The starting design is a nanobody directed at a DUF2513 domain-containing protein from Bacillaceae.

Target sequence: MKLNHDCVRALLLVVEDDTSGGYLFLRHLKAAPSLSAYSDDEILYTASKLREAGFVHAKPVRGSNKIMDMVISEITWEGHEFLDNIRDHKVWKATKEATSKVASTSITIVADVAKSYISKKLGLS

Starting nanobody: EVQLVESGGGLVQTGDSLRLSCAASGSISGASMMAWFRQAPGKQRELVARVRSNGITYYADFAKVRFTISRDTAKQTVYLQMSSLRPEDTAVYYCAVLIAGRSYWGQGTQVTVSS

Co-folded model of the target and the binder:
Amino acid sequence: MKLNHDCVRALLLVVEDDTSGGYLFLRHLKAAPSLSAYSDDEILYTASKLREAGFVHAKPVRGSNKIMDMVISEITWEGHEFLDNIRDHKVWKATKEATSKVASTSITIVADVAKSYISKKLGLS
Amino acid sequence: EVQLVESGGGLVQTGDSLRLSCAASGSISGASMMAWFRQAPGKQRELVARVRSNGITYYADFAKVRFTISRDTAKQTVYLQMSSLRPEDTAVYYCAVLIAGRSYWGQGTQVTVSS
């Protein structure tokens, strides 16, 4: 399955917006309007890639050689760094345009591109 | 440039309270998040507590009852109030702030809790 970067951003925003203080399961993620267009498999895949990248703390629930659920407890410090950069729609659009020119784009490359764009816009020197 | 300096660490006894302070030398008014981390010898650095710019806090399980993070925006200072300290709380405590996706870290302050 190919990673959908819009699903990545939407999933992080949903997790950030949750004020329940509890764990988020697939059923909670699916209930969010911003995630309603994504399949269960795409949401689970996205969550697993965010976990692998170290951007969320989550535990997979497995059965029959398949991830059946993903229990998300929080966004990590590094996940918040990434989200902080991609929250702005103009930054996100520019990041997607820049990364669309690469044959394979991981979450970490997307994060690096967003960080570079923000640094440039702030005129750091 | 933002520089962070922690203070308030030291040697204390089990059951004592201690208040850590983190002073910023540059503006942190634009920080989206501020936090305390700790690192004990031979262990990985771990989150203790964090606070978002909107005031929402998060605490690690070991800290939920005994520790309180707060901030004073007028003084550009972040605090960690620690109570009922235990030997396992012995660590170097680090202050961190997140500004526009960039992390700034202090040098750390040692907290040692004797039995």

Numbering runs sequentially along each chain, not by an antibody scheme. Binder Met33, Ala35, Phe37, Ala96 and Leu98 gather around target Trp77. CDR2 reaches target Glu16 and Glu74, while CDR1 and CDR3 both hydrogen-bond to target Asp84. All structures and binding effects here are computed, not measured.

Each trial makes replacements in the reference, the best binder so far.

## Trial 1

Leu98 in CDR3 lies against target Trp77, His80 and Glu81, Val97 grazes Trp77, and Ala100's backbone bonds to target Asp84. How would you categorise phenylalanine in place of Val97, tyrosine in place of Leu98 and asparagine in place of Ala100?

Prediction: Affinity-reducing. Tyr98 hydrogen-bonds to target Asn85, but binder positions 100 and 101 lose their backbone bonds to Asp84, which may outweigh that gain.

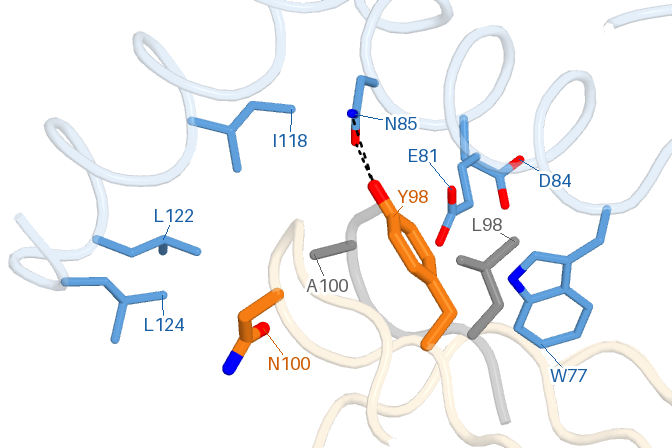
Tyrosine at 98 and asparagine at 100 near target Trp77, Asp84 and Asn85, with old side chains gray, new ones orange and target residues blue. These views use one predicted model apiece and draw its polar contacts as dashes; the discussion ignores those that don't recur across predictions.

## Trial 2

Ala96 rests on target Trp77. Should I worry that valine in place of Ala96 might wreck binding?

Prediction: No, it seems to leave binding alone. Valine keeps the contact, suggesting room for a little more bulk, but is not adopted.

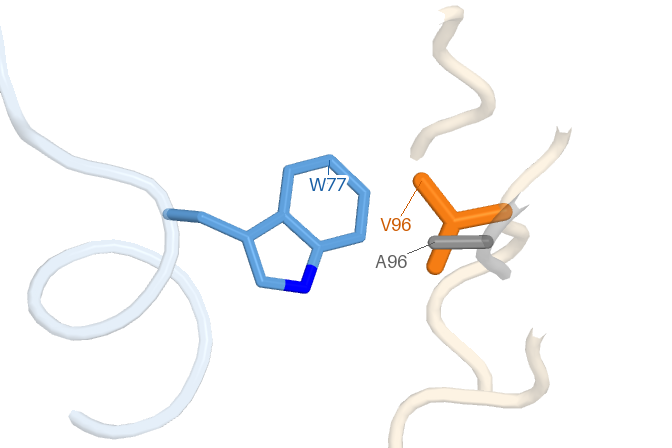
Valine at 96 beside target Trp77.

## Trial 3

Ser32 hydrogen-bonds to target Asp84, Leu98 meets target Trp77, and Arg102 touches target Leu124. Will binding be less tight with asparagine in place of Ser32, proline in place of Leu98 and leucine in place of Arg102?

Prediction: Yes, far less tight. No reliable bound arrangement emerges. Proline might distort CDR3, though its effect is not isolated.

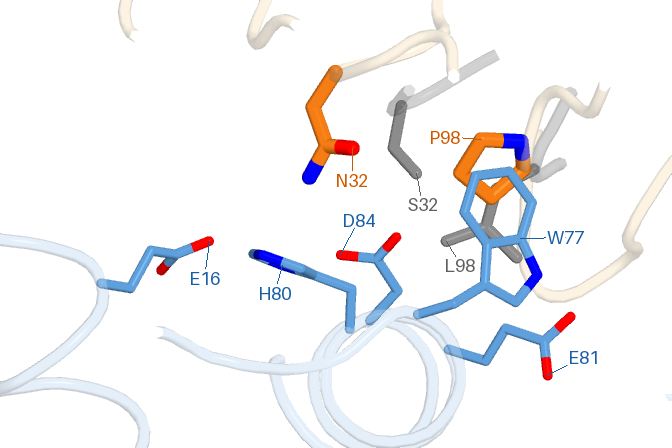
Proline at 98 and asparagine at 32 near target Trp77, His80 and Asp84.

## Trial 4

Met33 and Leu98 both contact target Trp77 and His80. Does phenylalanine in place of each make a weaker or stronger partner?

Prediction: Much weaker, it appears. The binder's placement becomes uncertain. Two rigid rings may crowd a space suited to more flexible chains.

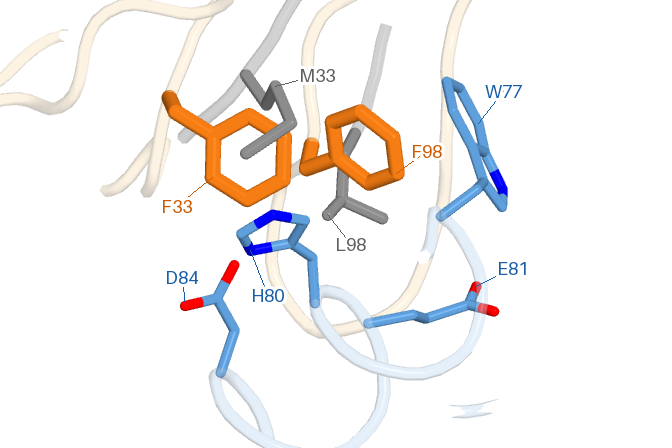
Phenylalanines at 33 and 98 near target Trp77 and His80.

## Trial 5

Arg50 forms a salt bridge with target Glu74, Tyr58 leans on that glutamate, and Ser32 bonds to target Asp84. How would you categorise alanine in place of Ser32, asparagine in place of Arg50 and valine in place of Tyr58?

Prediction: Strongly affinity-reducing. The complex cannot be modelled with confidence. Shorter side chains plausibly fall short of both acidic residues.

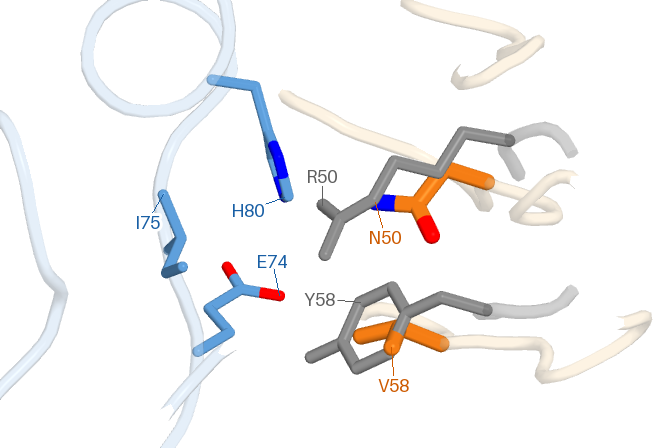
Asparagine at 50 and valine at 58 near target Glu74 and Ile75.

## Trial 6

Arg50 engages target Glu74 and Ile75, and Gly101's backbone bonds to target Asp84. Should I worry about methionine in place of Arg50 and tyrosine in place of Gly101?

Prediction: Yes, binding is expected to worsen greatly. The new contacts are uncertain. Lost positive charge, a bulky ring in CDR3, or both could be responsible.

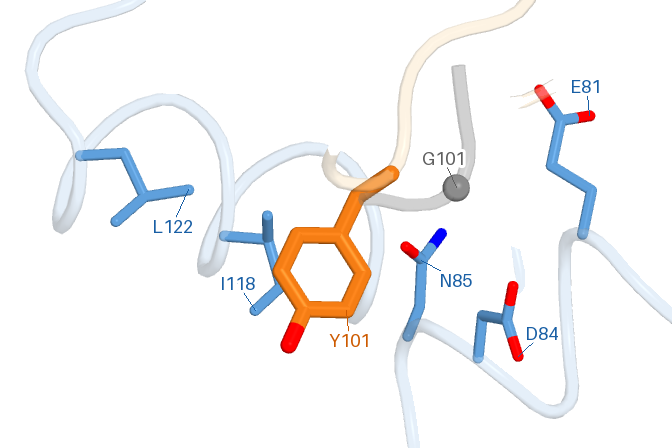
Tyrosine at 101 near target Asp84, Asn85 and Ile118.

## Trial 7

Leu98 covers target Trp77, His80 and Glu81, while Arg102 meets target Leu124. Will the target be held less tightly with glycine in place of Leu98 and valine in place of Arg102?

Prediction: Yes, less tightly. No convincing binding position is found, perhaps because glycine leaves a central gap and loosens the loop.

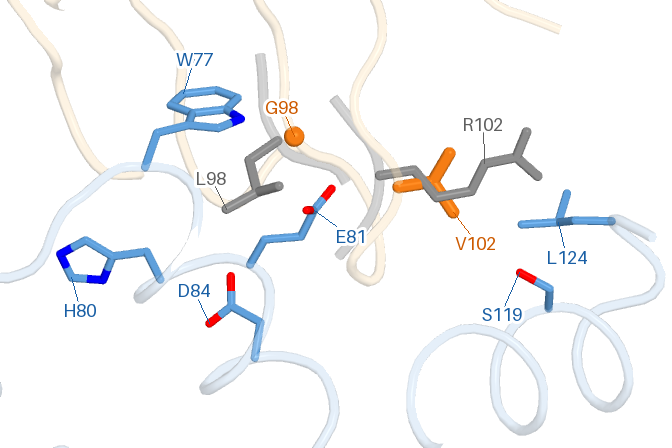
Glycine at 98 and valine at 102 near target Trp77, Glu81 and Leu124.

## Trial 8

Ser32 and the Gly101 backbone both bond to target Asp84. Is the nanobody a weaker or stronger partner with tyrosine in place of Ser32 and proline in place of Gly101?

Prediction: Stronger, it appears, and both replacements enter the reference. Tyr32 hydrogen-bonds to target Glu16 and His80, while Pro101 nestles against target Lys115, Ile118, Ser119 and Leu124. Proline's nonpolar ring probably suits this partly hydrophobic patch, though either replacement could contribute.

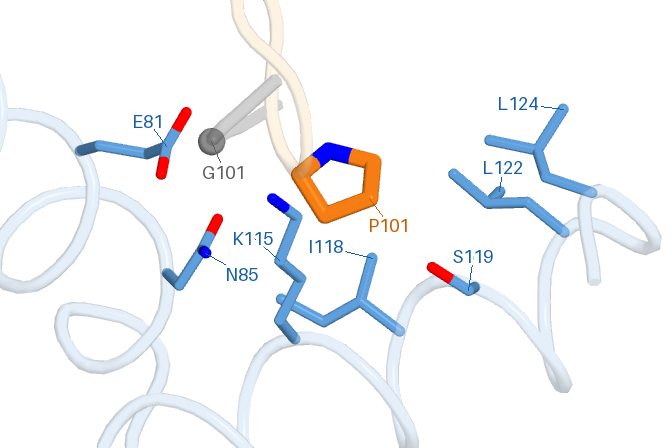
Proline at 101 near target Lys115, Ile118, Ser119 and Leu124.

## Trial 9

Val97 only grazes target Trp77. How would you categorise tryptophan in place of Val97?

Prediction: Affinity-neutral. The larger residue also scarcely reaches Trp77, so its bulk probably lies outside the interface. Valine stays.

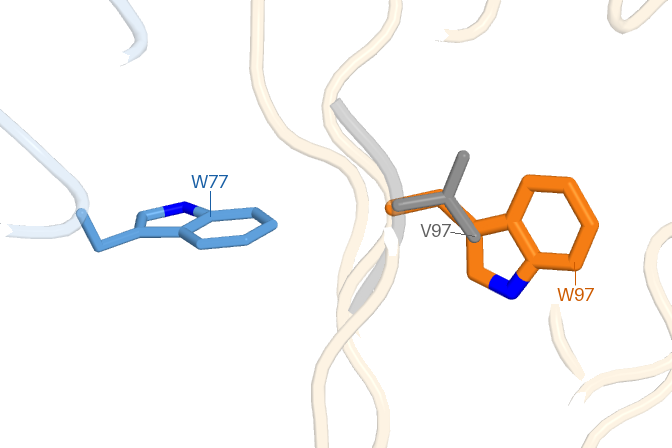
Tryptophan at 97 near target Trp77.

## Trial 10

Tyr32 hydrogen-bonds to target Glu16 and His80, and Arg102 rests on target Leu124. Is there cause for worry with phenylalanine in place of Tyr32 and threonine in place of Arg102?

Prediction: Yes, binding should worsen sharply. Lacking the hydroxyl, Phe32 loses both bonds and keeps only contact with target Asp84. Thr102 trades Leu124 for a hydrogen bond to target Lys115. Either loss may matter.

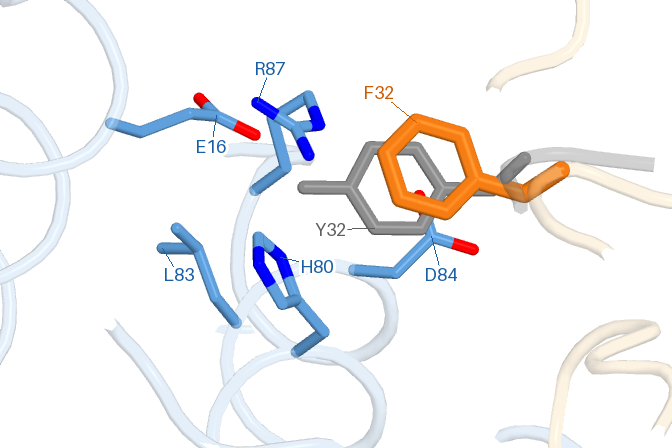
Phenylalanine at 32 near target Glu16, His80 and Asp84.

## Trial 11

Leu98 adjoins target Trp77 and Glu81, and Pro101 covers the patch around target Ile118. Will binding be less tight with arginine in place of Leu98 and glycine in place of Pro101?

Prediction: Yes, much less tight. The modelled complex is unreliable. Burying a charge beside Trp77 may be costly despite the nearby acids, and glycine gives up proline's packing surface.

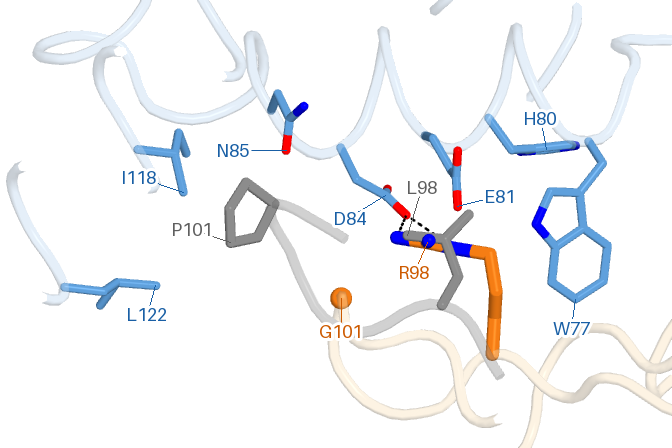
Arginine at 98 and glycine at 101 near target Trp77, Glu81 and Ile118.

## Trial 12

Tyr32 bonds to target Glu16 and His80, Pro101 meets target Ile118, and Ser103 bonds to target Trp77 and Glu81. Do proline in place of Tyr32, glycine in place of Pro101 and glutamine in place of Ser103 make a weaker or stronger partner?

Prediction: Far weaker, it appears. No clear binding mode remains, possibly because three contact points are disturbed together.

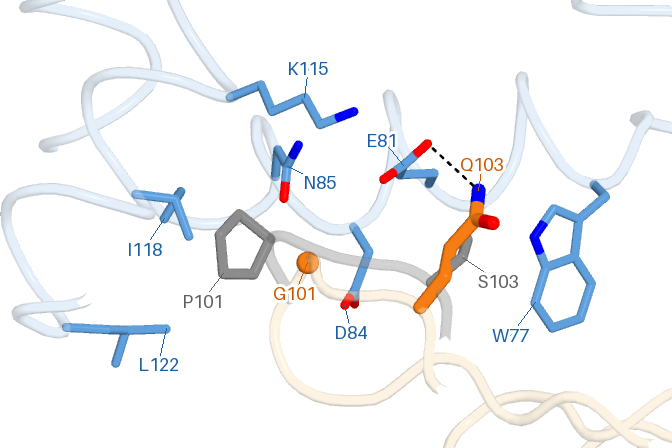
Glycine at 101 and glutamine at 103 near target Trp77, Glu81 and Ile118.

## Trial 13

Pro101 sits against target Lys115, Ile118, Ser119 and Leu124. How would you categorise alanine in place of Pro101?

Prediction: Strongly affinity-reducing. Alanine makes a backbone bond to target Asp84 and touches target Asn85, but leaves proline's patch. Binder Ser103 also loses its backbone bond to target Glu81. This lone replacement suggests that proline both supplies packing and shapes the loop.

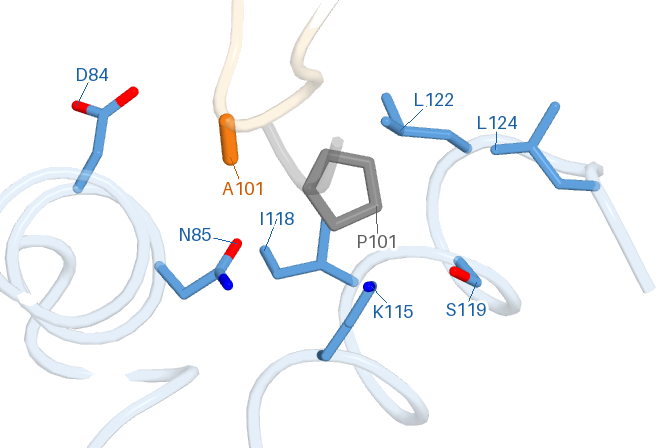
Alanine at 101 near target Asp84, Asn85 and Ile118.

## Trial 14

Ala35 contacts target Trp77. Should I worry that glycine in place of Ala35 might wreck binding?

Prediction: No, it should enhance it, and Gly35 joins the reference. Glycine hardly meets Trp77, and binder Ser103 stops packing there, but binder Arg50 now lies against it. Removing a methyl group may let the ring settle differently.

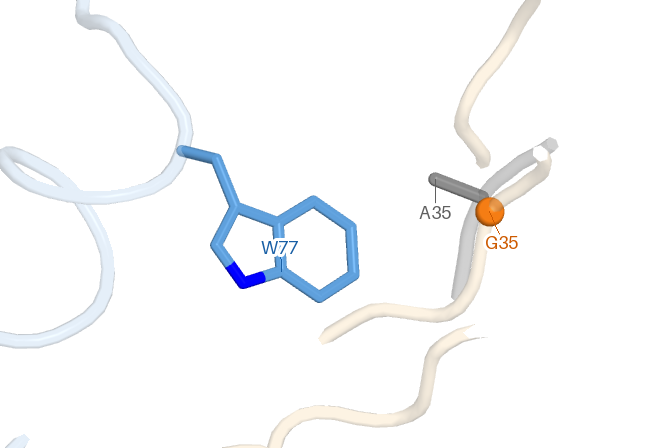
Glycine at 35 near target Trp77.

## Trial 15

In the reference, Arg52 forms a salt bridge with target Glu16, Tyr58 touches target Glu74, and Val97 skims target Trp77. Will binding be less tight with asparagine in place of Arg52, histidine in place of Tyr58 and isoleucine in place of Val97?

Prediction: Yes, far less tight. The binder cannot be placed reliably. Since position 97 tolerates tryptophan, the CDR2 replacements seem the likelier cause.

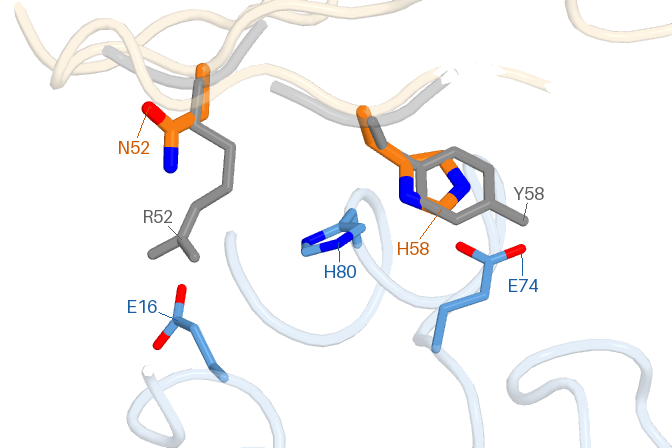
Asparagine at 52 and histidine at 58, overlaid on the reference's pose, near target Glu16, Glu74 and His80.

## Trial 16

Tyr32 and Leu98 both touch target His80, with Leu98 also against target Trp77. Does lysine in place of each make a weaker or stronger partner?

Prediction: Much weaker, it appears. No trustworthy interface emerges. Positive charge apparently cannot substitute for close fit, even on this acidic surface.

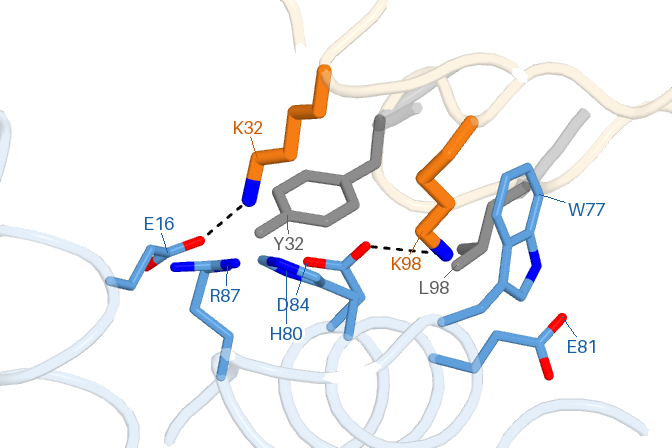
Lysines at 32 and 98 near target Glu16, Trp77, His80 and Asp84.

## Trial 17

Tyr32 bonds to target Glu16 and His80, Tyr58 rests on target Glu74, and Ala100 brushes target Asp84, Asn85 and Leu122. How would you categorise serine in place of Tyr32, tryptophan in place of Tyr58 and valine in place of Ala100?

Prediction: Strongly affinity-enhancing, and all three are kept. Ser32 bonds to Asp84 again, Trp58 lies on Glu74, and Val100 fits against target Asp84 and Ile118. Binder Arg52 gains a salt bridge to Asp84 while nearing the like-charged target Arg87, and binder Arg50 loses its bridge to Glu74. Fuller packing and the new charge pair may explain the gain, but no replacement is isolated.

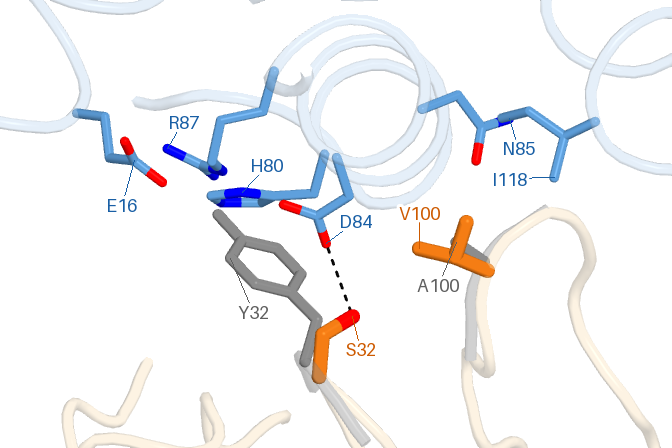
Serine at 32 and valine at 100 near target His80, Asp84 and Ile118.

## What does this target want?

The best design overall comes from trial 17 and is predicted to bind far better than the start. It carries Gly35, Trp58, Val100 and Pro101, with Ser32 restored.

Final nanobody: EVQLVESGGGLVQTGDSLRLSCAASGSISGASMMGWFRQAPGKQRELVARVRSNGITWYADFAKVRFTISRDTAKQTVYLQMSSLRPEDTAVYYCAVLIVPRSYWGQGTQVTVSS

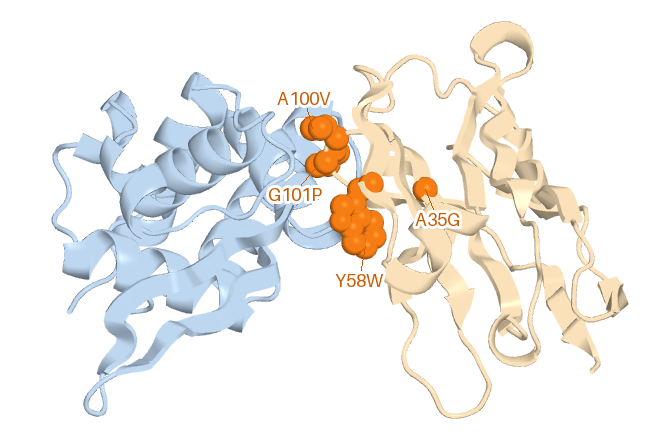
The final complex, with the target pale blue, the binder pale orange and side chains that differ from the start as orange spheres.

The predictions favor a snug, largely nonpolar seat for target Trp77, built from binder Met33, Phe37, Ala96 and the long chain of Arg50, with glycine leaving room at 35. They favor compact nonpolar residues facing target Ile118, with firmer evidence for binder Pro101 than for Val100.

The target's acidic residues appear best served by arginine at binder position 52, an aromatic ring at 58, and hydroxyl groups at 32 and 103. Extra bulk at 96 or 97 brings no predicted benefit.

Above all, the predictions discourage giving up Pro101. Every variant replacing binder Met33, Arg50, Arg52, Leu98, Arg102 or Ser103 also fares worse, though always alongside other replacements, so those warnings are less certain.